Shaping a minibinder to the loops of a BtpA/SgcQ family protein

A site made mostly of loops poses an awkward chemical problem. Exposed backbone groups, charged side chains and hydrophobic patches lie close together, and a binder must suit them all while making up for the water it displaces. Here the target is a BtpA/SgcQ family protein from the Terrabacteria group, and the binder is a helical protein of 72 residues. All structures and binding effects described here are computed, and none has been measured.

Target sequence: MSSLMEKHLETFGVPKPVIGCLHMQALPGTPYADDGMTLEEQIRRLKQDARVLQDAGFDALVFANEGDRPYLTPVGPETVASYVRIATEVASEIHVPFGCGVLIDPIATLAVAKAIGAKFVRTYVSGSFEGLFGSQKFNPGEIFRYQRRIGADDVRVYTYFEAHAGTCLDTRSSEEMLEAGVANMPIAGALFGGAHAGLPPEESHIVHLKERFPEVPIIIGSGGRVDNIGDLLPHADGVIVGTSIKRDGVLWNNVDANRAQAFIKAAKG

Starting binder: ETKLARAMRLLIRIFNGFDDDDDDGDAAADEAELRAVLAEMTPREKGEFQVHAEMLEYMTPEQRERELAKYR

This is the structural model for those sequences.
Amino acid sequence: MSSLMEKHLETFGVPKPVIGCLHMQALPGTPYADDGMTLEEQIRRLKQDARVLQDAGFDALVFANEGDRPYLTPVGPETVASYVRIATEVASEIHVPFGCGVLIDPIATLAVAKAIGAKFVRTYVSGSFEGLFGSQKFNPGEIFRYQRRIGADDVRVYTYFEAHAGTCLDTRSSEEMLEAGVANMPIAGALFGGAHAGLPPEESHIVHLKERFPEVPIIIGSGGRVDNIGDLLPHADGVIVGTSIKRDGVLWNNVDANRAQAFIKAAKG
Amino acid sequence: ETKLARAMRLLIRIFNGFDDDDDDGDAAADEAELRAVLAEMTPREKGEFQVHAEMLEYMTPEQRERELAKYR
Repeated sequence: MSSLMEKHLETFGVPKPVIGCLHMQALPGTPYADDGMTLEEQIRRLKQDARVLQDAGFDALVFANEGDRPYLTPVGPETVASYVRIATEVASEIHVPFGCGVLIDPIATLAVAKAIGAKFVRTYVSGSFEGLFGSQKFNPGEIFRYQRRIGADDVRVYTYFEAHAGTCLDTRSSEEMLEAGVANMPIAGALFGGAHAGLPPEESHIVHLKERFPEVPIIIGSGGRVDNIGDLLPHADGVIVGTSIKRDGVLWNNVDANRAQAFIKAAKG
Repeated sequence: ETKLARAMRLLIRIFNGFDDDDDDGDAAADEAELRAVLAEMTPREKGEFQVHAEMLEYMTPEQRERELAKYR
């Protein structure tokens, strides 16, 4: 019987995957959608990013739709359809493990993952949050039953326990919620960003989490930069990086090859 | 200078300092100071900071510099 850390290694092929984001432009029907941005152009742009990230040595890629702000739970069928169309075509050029996340909809995330052959997801599966995007409530009983119903049990679920642009209504610490989550949900591991936008988790927090939960993969979910990743990644089980490797550090721009290469060098060097 | 203004100034420096030729603003020192400011914030103040901070990812470096002028 494989442990979570063994399955983590099987999923990514390395113990500390460096994971690059494939950020979609705002999808049709969302508030910031650009009428001139066709699905074909989105596909072209993301294939370019996928190529740059793979050439730089990223171990895995993850699709995301940050452009669809303010986020819905649940998303409409038009969002799922556009997302699957883009990701399926881009995936033909991906030769490393890839995952997805449909912000902020774990059911849509699992449906997309099944449709495109994703190995993992990053998503919320538990907790209640209030904030900028309204009330966000995630029922793990419904989510994991859905996963089983669509035959997606082999998709590895990496999940957050921290609020996004809001407040968690559960007053327990994220560590306490992780402990309860591991005991009560079939998650693959946890994602930790900084407690605050733009910051990674503190190194000491990662060390503490791994001491308390040595069998649980802990992935740095945001805030990784060239100047900090060499100090953080030795203590973690992976990192997802997006904005800091984009041209000019702007989320909507394509991946910058030099920044991607520098990040890999800092993370692996 | 308010806690919000200081926190935003430090975060903008971290975002823009990443692109400096020499660097070197000390992103680690700025991050440490930012975390100290945030540790003194109430939940409401942190929520307000998070709303403002999320805008920065969508801005160019020039736009971030203009935002900096709002925070002495």

Each round makes several mutations in the parent, the best design so far, and compares the variant with it. Mutations always refer to the binder.

Round 1 makes Glu31Lys/Leu38Met/Arg64Gln. In the binder's second helix, Glu31 lies against target Leu199 and forms a salt bridge with target Arg225, while Leu38 touches target His196. Arg64, in the fourth helix, hydrogen bonds to the backbone of target Gly249. The combination is expected to hurt binding badly, and the parent stays. The variant has no reliable placement on the target. A lysine facing Arg225 would turn attraction into repulsion, although the other mutations may share the blame.

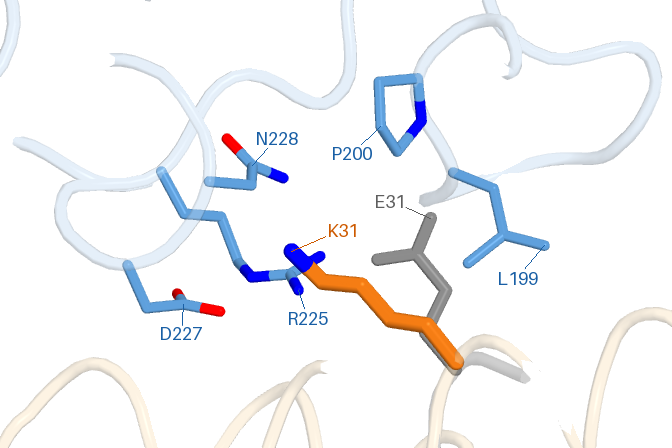
Glu31Lys, overlaid on the parent's pose near target Leu199 and Arg225, with the old side chain gray, the new one orange and target residues blue. Each close-up shows one of several predicted models, with close polar atoms joined by dashes; the discussion ignores those that don't recur across predictions.

Round 2, Glu31Asp/Arg64Tyr, alters the same salt bridge and the same bond to target Gly249. It is expected to hurt, and is dropped. Again the binder's position is uncertain. Aspartate keeps the negative charge but is a carbon shorter, so it may reach Arg225 poorly. Losing the arginine at 64 could equally be responsible.

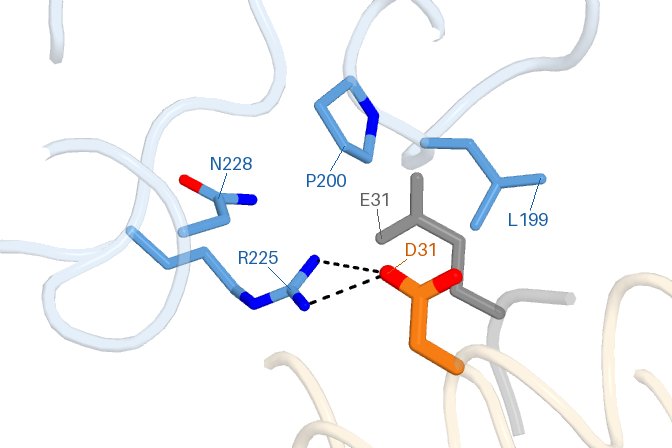
Glu31Asp beside target Leu199, Pro200, Arg225 and Asn228.

In round 3, Glu31Thr/Arg35Asp changes Glu31 along with its neighbor one helical turn away. Binder Arg35 rests on target Leu199 and Glu202, pairs with the charge of Glu202 and hydrogen bonds to the backbone of Pro200. These mutations are expected to hurt and are not kept. No dependable pose emerges, plausibly because threonine cannot form the salt bridge to Arg225 and aspartate would repel Glu202.

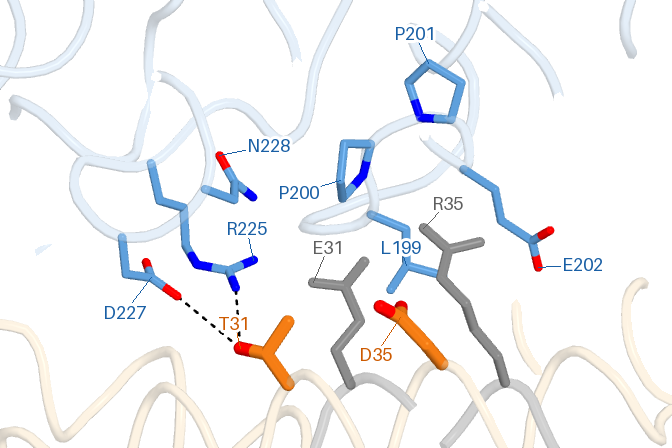
Glu31Thr/Arg35Asp with target Leu199, Pro200, Glu202 and Arg225.

Round 4 makes Glu57Gly/Tyr58Leu in the third helix. Binder Glu57 hydrogen bonds to target Thr243 and, backbone to backbone, to Leu251. Binder Tyr58 leans on target Arg69 and Trp252. The pair is expected to hurt, leaving the starting design in place. New contacts cannot be assigned with confidence, but glycine removes a polar side chain and tends to loosen helices, and leucine lacks a flat ring to lay against arginine and tryptophan.

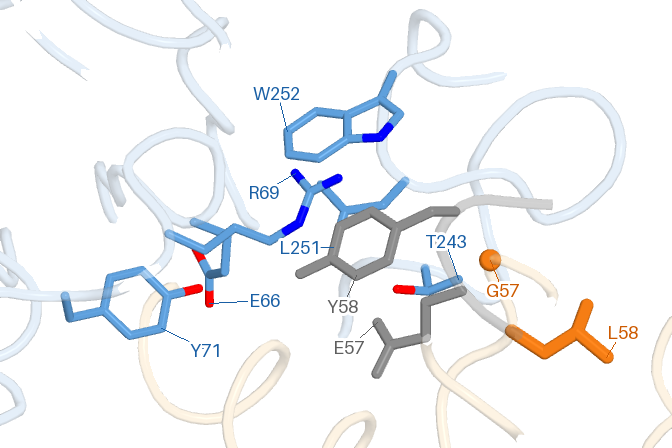
Glu57Gly/Tyr58Leu, overlaid on the parent's pose near target Arg69, Thr243, Leu251 and Trp252.

Round 5 brings Gly47His/Gln50Asn/Pro61Val. In the third helix, Gly47 has no consistent contact and Gln50 hydrogen bonds to the backbone of target Ala195. Pro61, in the fourth, touches target Asp248. This set is expected to help, and all three mutations enter the parent. Asn50 now bonds to the backbone of target Ala197, His47 has no regular partner, and Val61 only grazes target Asp248 and Val250. Elsewhere, binder Leu11 meets target Gly198, while binder Asp19 loses its salt bridge to target Arg259. The shorter amide may fit the loop better, or replacing glycine may steady the helix. The round cannot separate these effects.

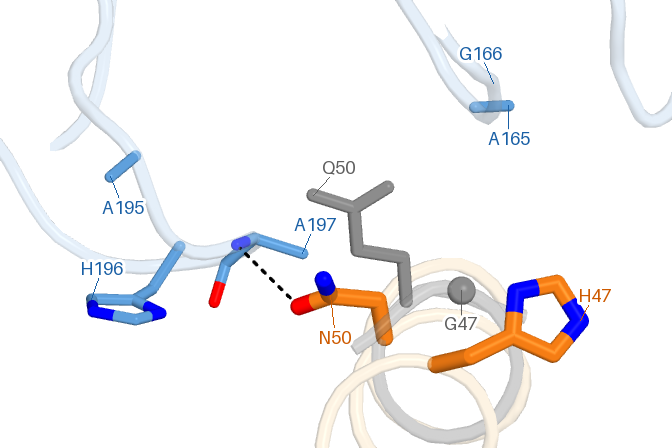
Gln50Asn and Gly47His near target Gly166, Ala195, His196 and Ala197.

Round 6 tests Leu11Tyr/Leu38Pro, replacing the first-helix leucine on target Gly198 and the second-helix leucine on target His196. The variant is expected to hurt severely and is discarded. It finds no convincing pose. Proline lacks the backbone NH that a helix needs and probably distorts it, while tyrosine may be too bulky against Gly198.

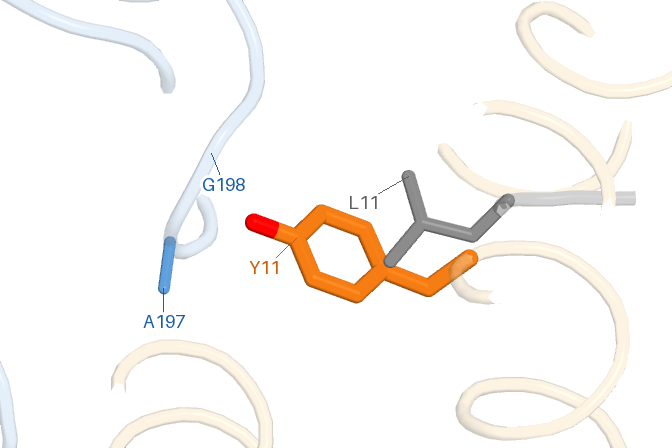
Leu11Tyr next to target Ala197 and Gly198.

Round 7 makes Gly25Asp/Glu57Gly/Tyr58Phe. Gly25 sits in a binder loop without a stable contact, and Glu57 retains its bonds to target Thr243 and Leu251. Tyr58 now touches target Arg69, Leu251 and Trp252, with hydrogen bonds to Tyr71 and, through its own backbone, Trp252. Together the mutations are expected to hurt greatly, so the parent stands. The binding arrangement is unresolved. Phenylalanine keeps the ring but lacks the hydroxyl, so a likely cost is the loss of side-chain hydrogen bonds at both 57 and 58.

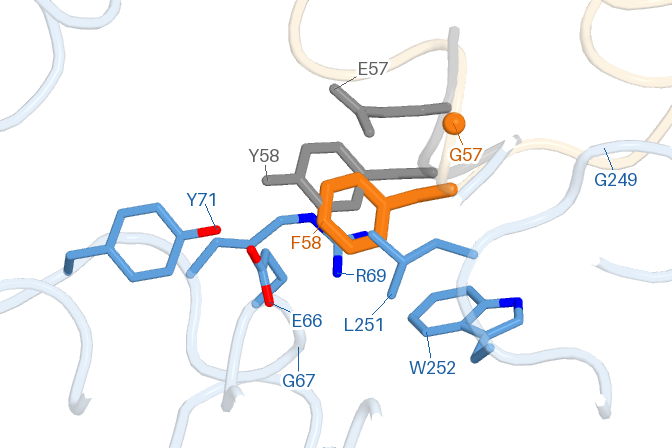
Tyr58Phe and Glu57Gly near target Arg69, Tyr71, Leu251 and Trp252.

Round 8 introduces Phe18Trp/Asn50Tyr/Met59Trp. In this parent, Phe18 of the first helix has no persistent contact, Asn50 bonds to the backbone of target Ala197, and the loop residue Met59 brushes target Val250. The trio is expected to hurt a great deal and is set aside. With no trustworthy pose, crowding by the larger aromatic side chains is only a guess.

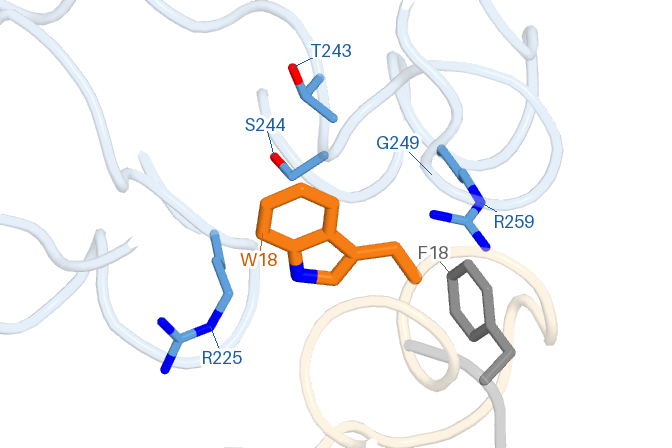
Phe18Trp, overlaid on the parent's pose near target Arg225, Ser244 and Arg259.

Round 9 combines Leu38Phe/Phe49Lys/Glu54Asp/Tyr58Thr. Leu38 contacts target His196, Phe49 skims Ala197, Glu54 lies on Ala165, and Tyr58 holds its place by Arg69, Tyr71 and Trp252. The changes are expected to hurt heavily, and none is retained. The binder cannot be placed reliably. Removing the rings at 49 and 58 may sacrifice packing, but four simultaneous mutations leave the cause open.

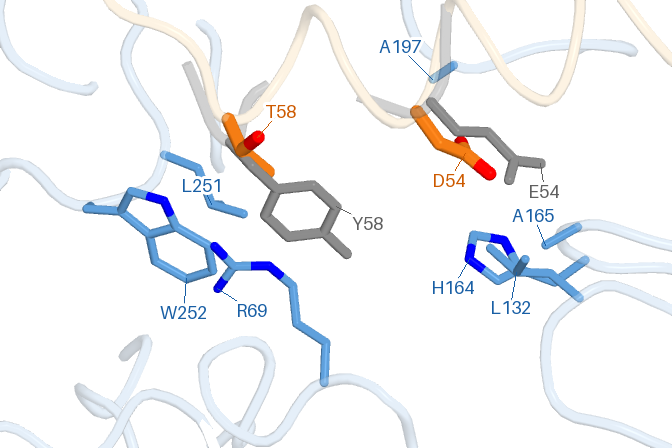
Tyr58Thr and Glu54Asp near target Arg69, Ala165, Leu251 and Trp252.

In round 10, Asn50Gly/Glu54Pro replaces the binder residues that bond to target Ala197 and rest on target Ala165. The pair is expected to leave binding about unchanged, and the parent is kept. Gly50 makes no lasting contact, while Pro54 touches both alanines. The new packing might offset the lost hydrogen bond, though the contacts do not explain why two residues so unfavorable to helices are tolerated.

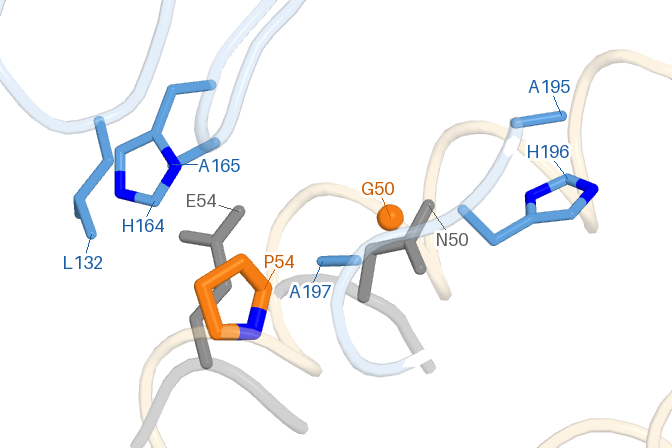
Glu54Pro and Asn50Gly near target Ala165, Ala195, His196 and Ala197.

Round 11 makes Asn16Arg/Asp19Glu/Ala27Pro/Phe49Tyr. In the first helix, the backbone of Asn16 hydrogen bonds to target Arg259, and Asp19 has no steady partner. Ala27, in the second, touches target Asp227, and Phe49, in the third, just reaches target Ala197. This combination is expected to help greatly and becomes the parent. Tyr49 packs against target His196 and Ala197 and hydrogen bonds to the Ala197 backbone. Glu19 touches target Asp248, Pro27 stays on Asp227, and Arg16 has no consistent contact. Binder Phe18 also settles against target Arg225 and Ser244, its backbone bonding to Arg259. The added hydroxyl may anchor the ring to the loop, but better seating of the first helix could matter as much.

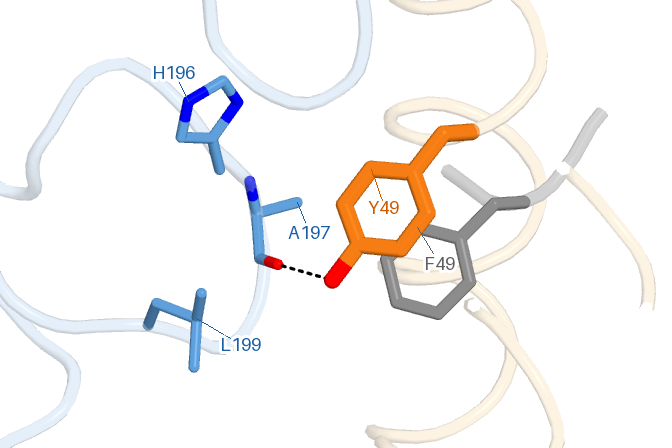
Phe49Tyr with target His196, Ala197 and Leu199.

Round 12 tries Arg35Lys/Lys46Leu. Arg35 engages target Leu199, the Pro200 backbone and Glu202, while Lys46, in the third helix, rests on target His196. The mutations are expected to hurt and are not carried forward. Lys35 keeps the salt bridge and the contact with Leu199 but loses the backbone hydrogen bond, and Leu46 still touches His196. Binder Ile14 and Pro27 slip off target Arg225 and Asp227, respectively. Charge alone may be insufficient at 35, since arginine's broad guanidinium group can serve a carboxylate and a carbonyl together.

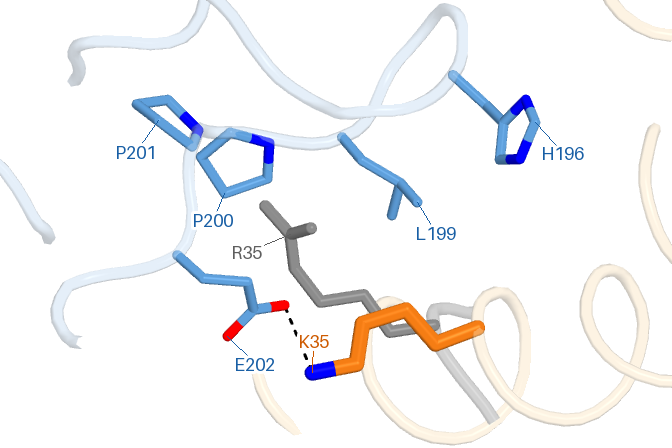
Arg35Lys beside target Leu199, Pro200 and Glu202.

Round 13 changes the third helix with Tyr49Phe/Asn50Met/Val51Phe/Met55Glu. Tyr49 bonds to the backbone of target Ala197, Asn50 now bonds to the backbones of Gly166 and Ala197, and Val51 and Met55 both cover target Leu132. The set is expected to hurt sharply, so it is dropped. Phe49 and Glu55 make no steady contacts, Met50 lies on target His196, and Phe51 remains on Leu132. The variant probably pays for lost backbone hydrogen bonds and for putting a charge where methionine shielded a leucine.

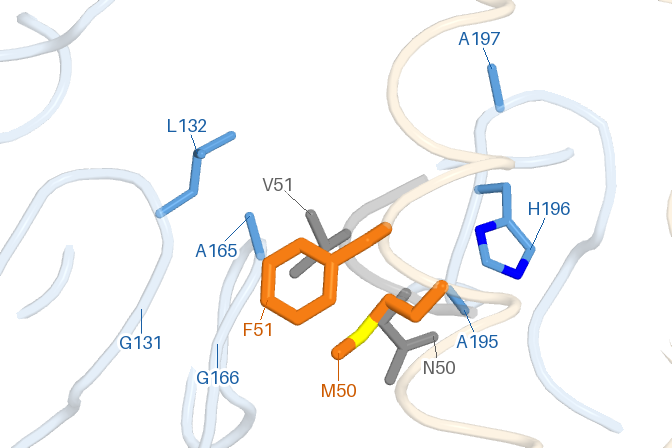
Asn50Met and Val51Phe near target Leu132, Gly166, His196 and Ala197.

Round 14 pairs Arg35Leu/Tyr58Phe. Arg35 has its polar links to target Pro200 and Glu202. Tyr58 bonds to target Tyr71 and packs among Arg69, Phe133, Leu251 and Trp252. The result is expected to hurt substantially, and the parent is unchanged. Leu35 retains only the contact with Leu199. Phe58 keeps most of its packing but loses Phe133 and the bond to Tyr71. Hydrophobic contact apparently cannot replace these polar links, though the share of each position is unknown.

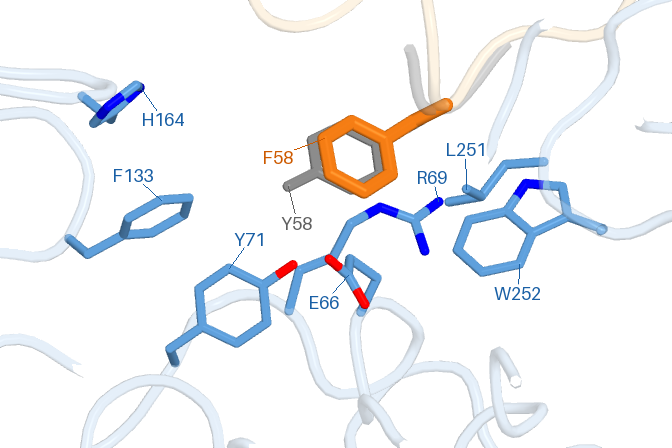
Tyr58Phe among target Arg69, Tyr71, Phe133, Leu251 and Trp252.

Round 15 makes His47Asn/Glu54Gln/Glu57Met. His47 now touches target Gly166 and hydrogen bonds to Thr167. Glu54 lies against target Leu132, His164 and Ala165, bonding to His164, and Glu57 bonds to target Thr243. These mutations are expected to hurt greatly and are left behind. Asn47 preserves the bond to Thr167, Gln54 trades His164 for the Ala165 backbone, and Met57 only brushes Thr243 and Leu251. Methionine is a poor partner for a threonine hydroxyl, and this parent may also depend on Glu54 more than the parent of round 10 does.

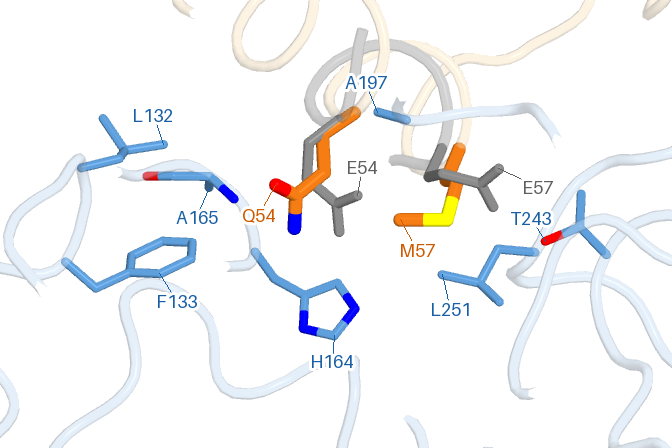
Glu54Gln and Glu57Met near target His164, Ala165, Thr243 and Leu251.

Round 16 makes Val51Ile/Ala53Gly in the third helix, where Val51 touches target Leu132 and Ala53 touches target Ala197. The pair is expected to help, and both mutations are kept. Ile51 reaches target Gly131 as well as Leu132, while Gly53 has only a faint contact with Ala197. Binder His47 gains target Glu130, and binder Asn50 adds a bond to the target's Ala195 backbone. Slightly more bulk at 51 and less at 53 may let the helix settle between the loops.

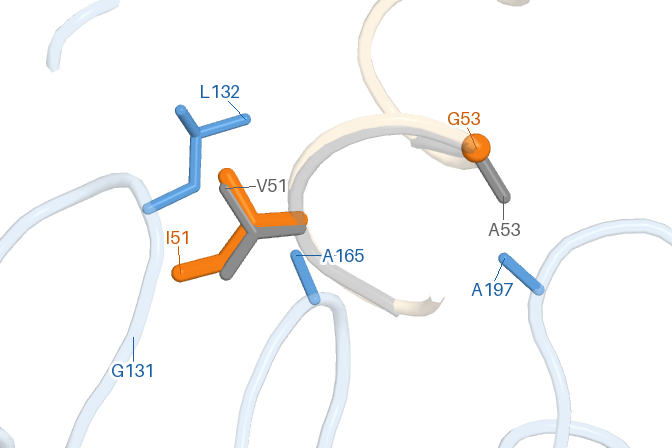
Val51Ile/Ala53Gly with target Gly131, Leu132, Ala165 and Ala197.

That variant is the best design overall, carrying the mutations of rounds 5, 11 and 16. It is predicted to bind far better than the starting design, and its interface is modelled with confidence.

Final binder: ETKLARAMRLLIRIFRGFEDDDDDGDPAADEAELRAVLAEMTPREKHEYNIHGEMLEYMTVEQRERELAKYR

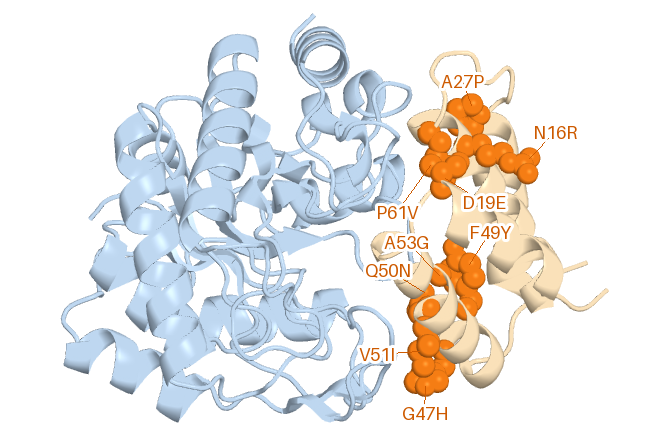
The final complex, with the target pale blue, the binder pale orange and side chains that differ from the start shown as orange spheres.

For this target, the predictions favor side chains that pack and hydrogen bond at once, although no round isolates a single mutation. In the binder's second helix, they favor glutamate at 31 facing target Arg225 and arginine at 35 by target Pro200 and Glu202, with leucines at 34 and 38 covering target Leu199 and His196. Binder Leu11, Ile14 and Phe18 add hydrophobic contact around target Gly198, Arg225 and Ser244, and binder Arg64 reaches the target's Gly249 backbone.

The third helix carries much of the modelled interface. There the predictions favor tyrosine at 49 and asparagine at 50 for the target's loop backbone, and isoleucine at 51 and methionine at 55 over target Leu132. Binder His47, Glu54 and Glu57 supply hydrogen bonds to target Thr167, His164 and Thr243, respectively. Position 58 suits tyrosine, with its ring against target Arg69 and Trp252 and its hydroxyl available to Tyr71. The predictions argue against reversing or shortening the charged side chains at 31 and 35, removing either tyrosine hydroxyl, replacing the glutamate at 57, putting proline at 38, or forcing bulky side chains into position 50.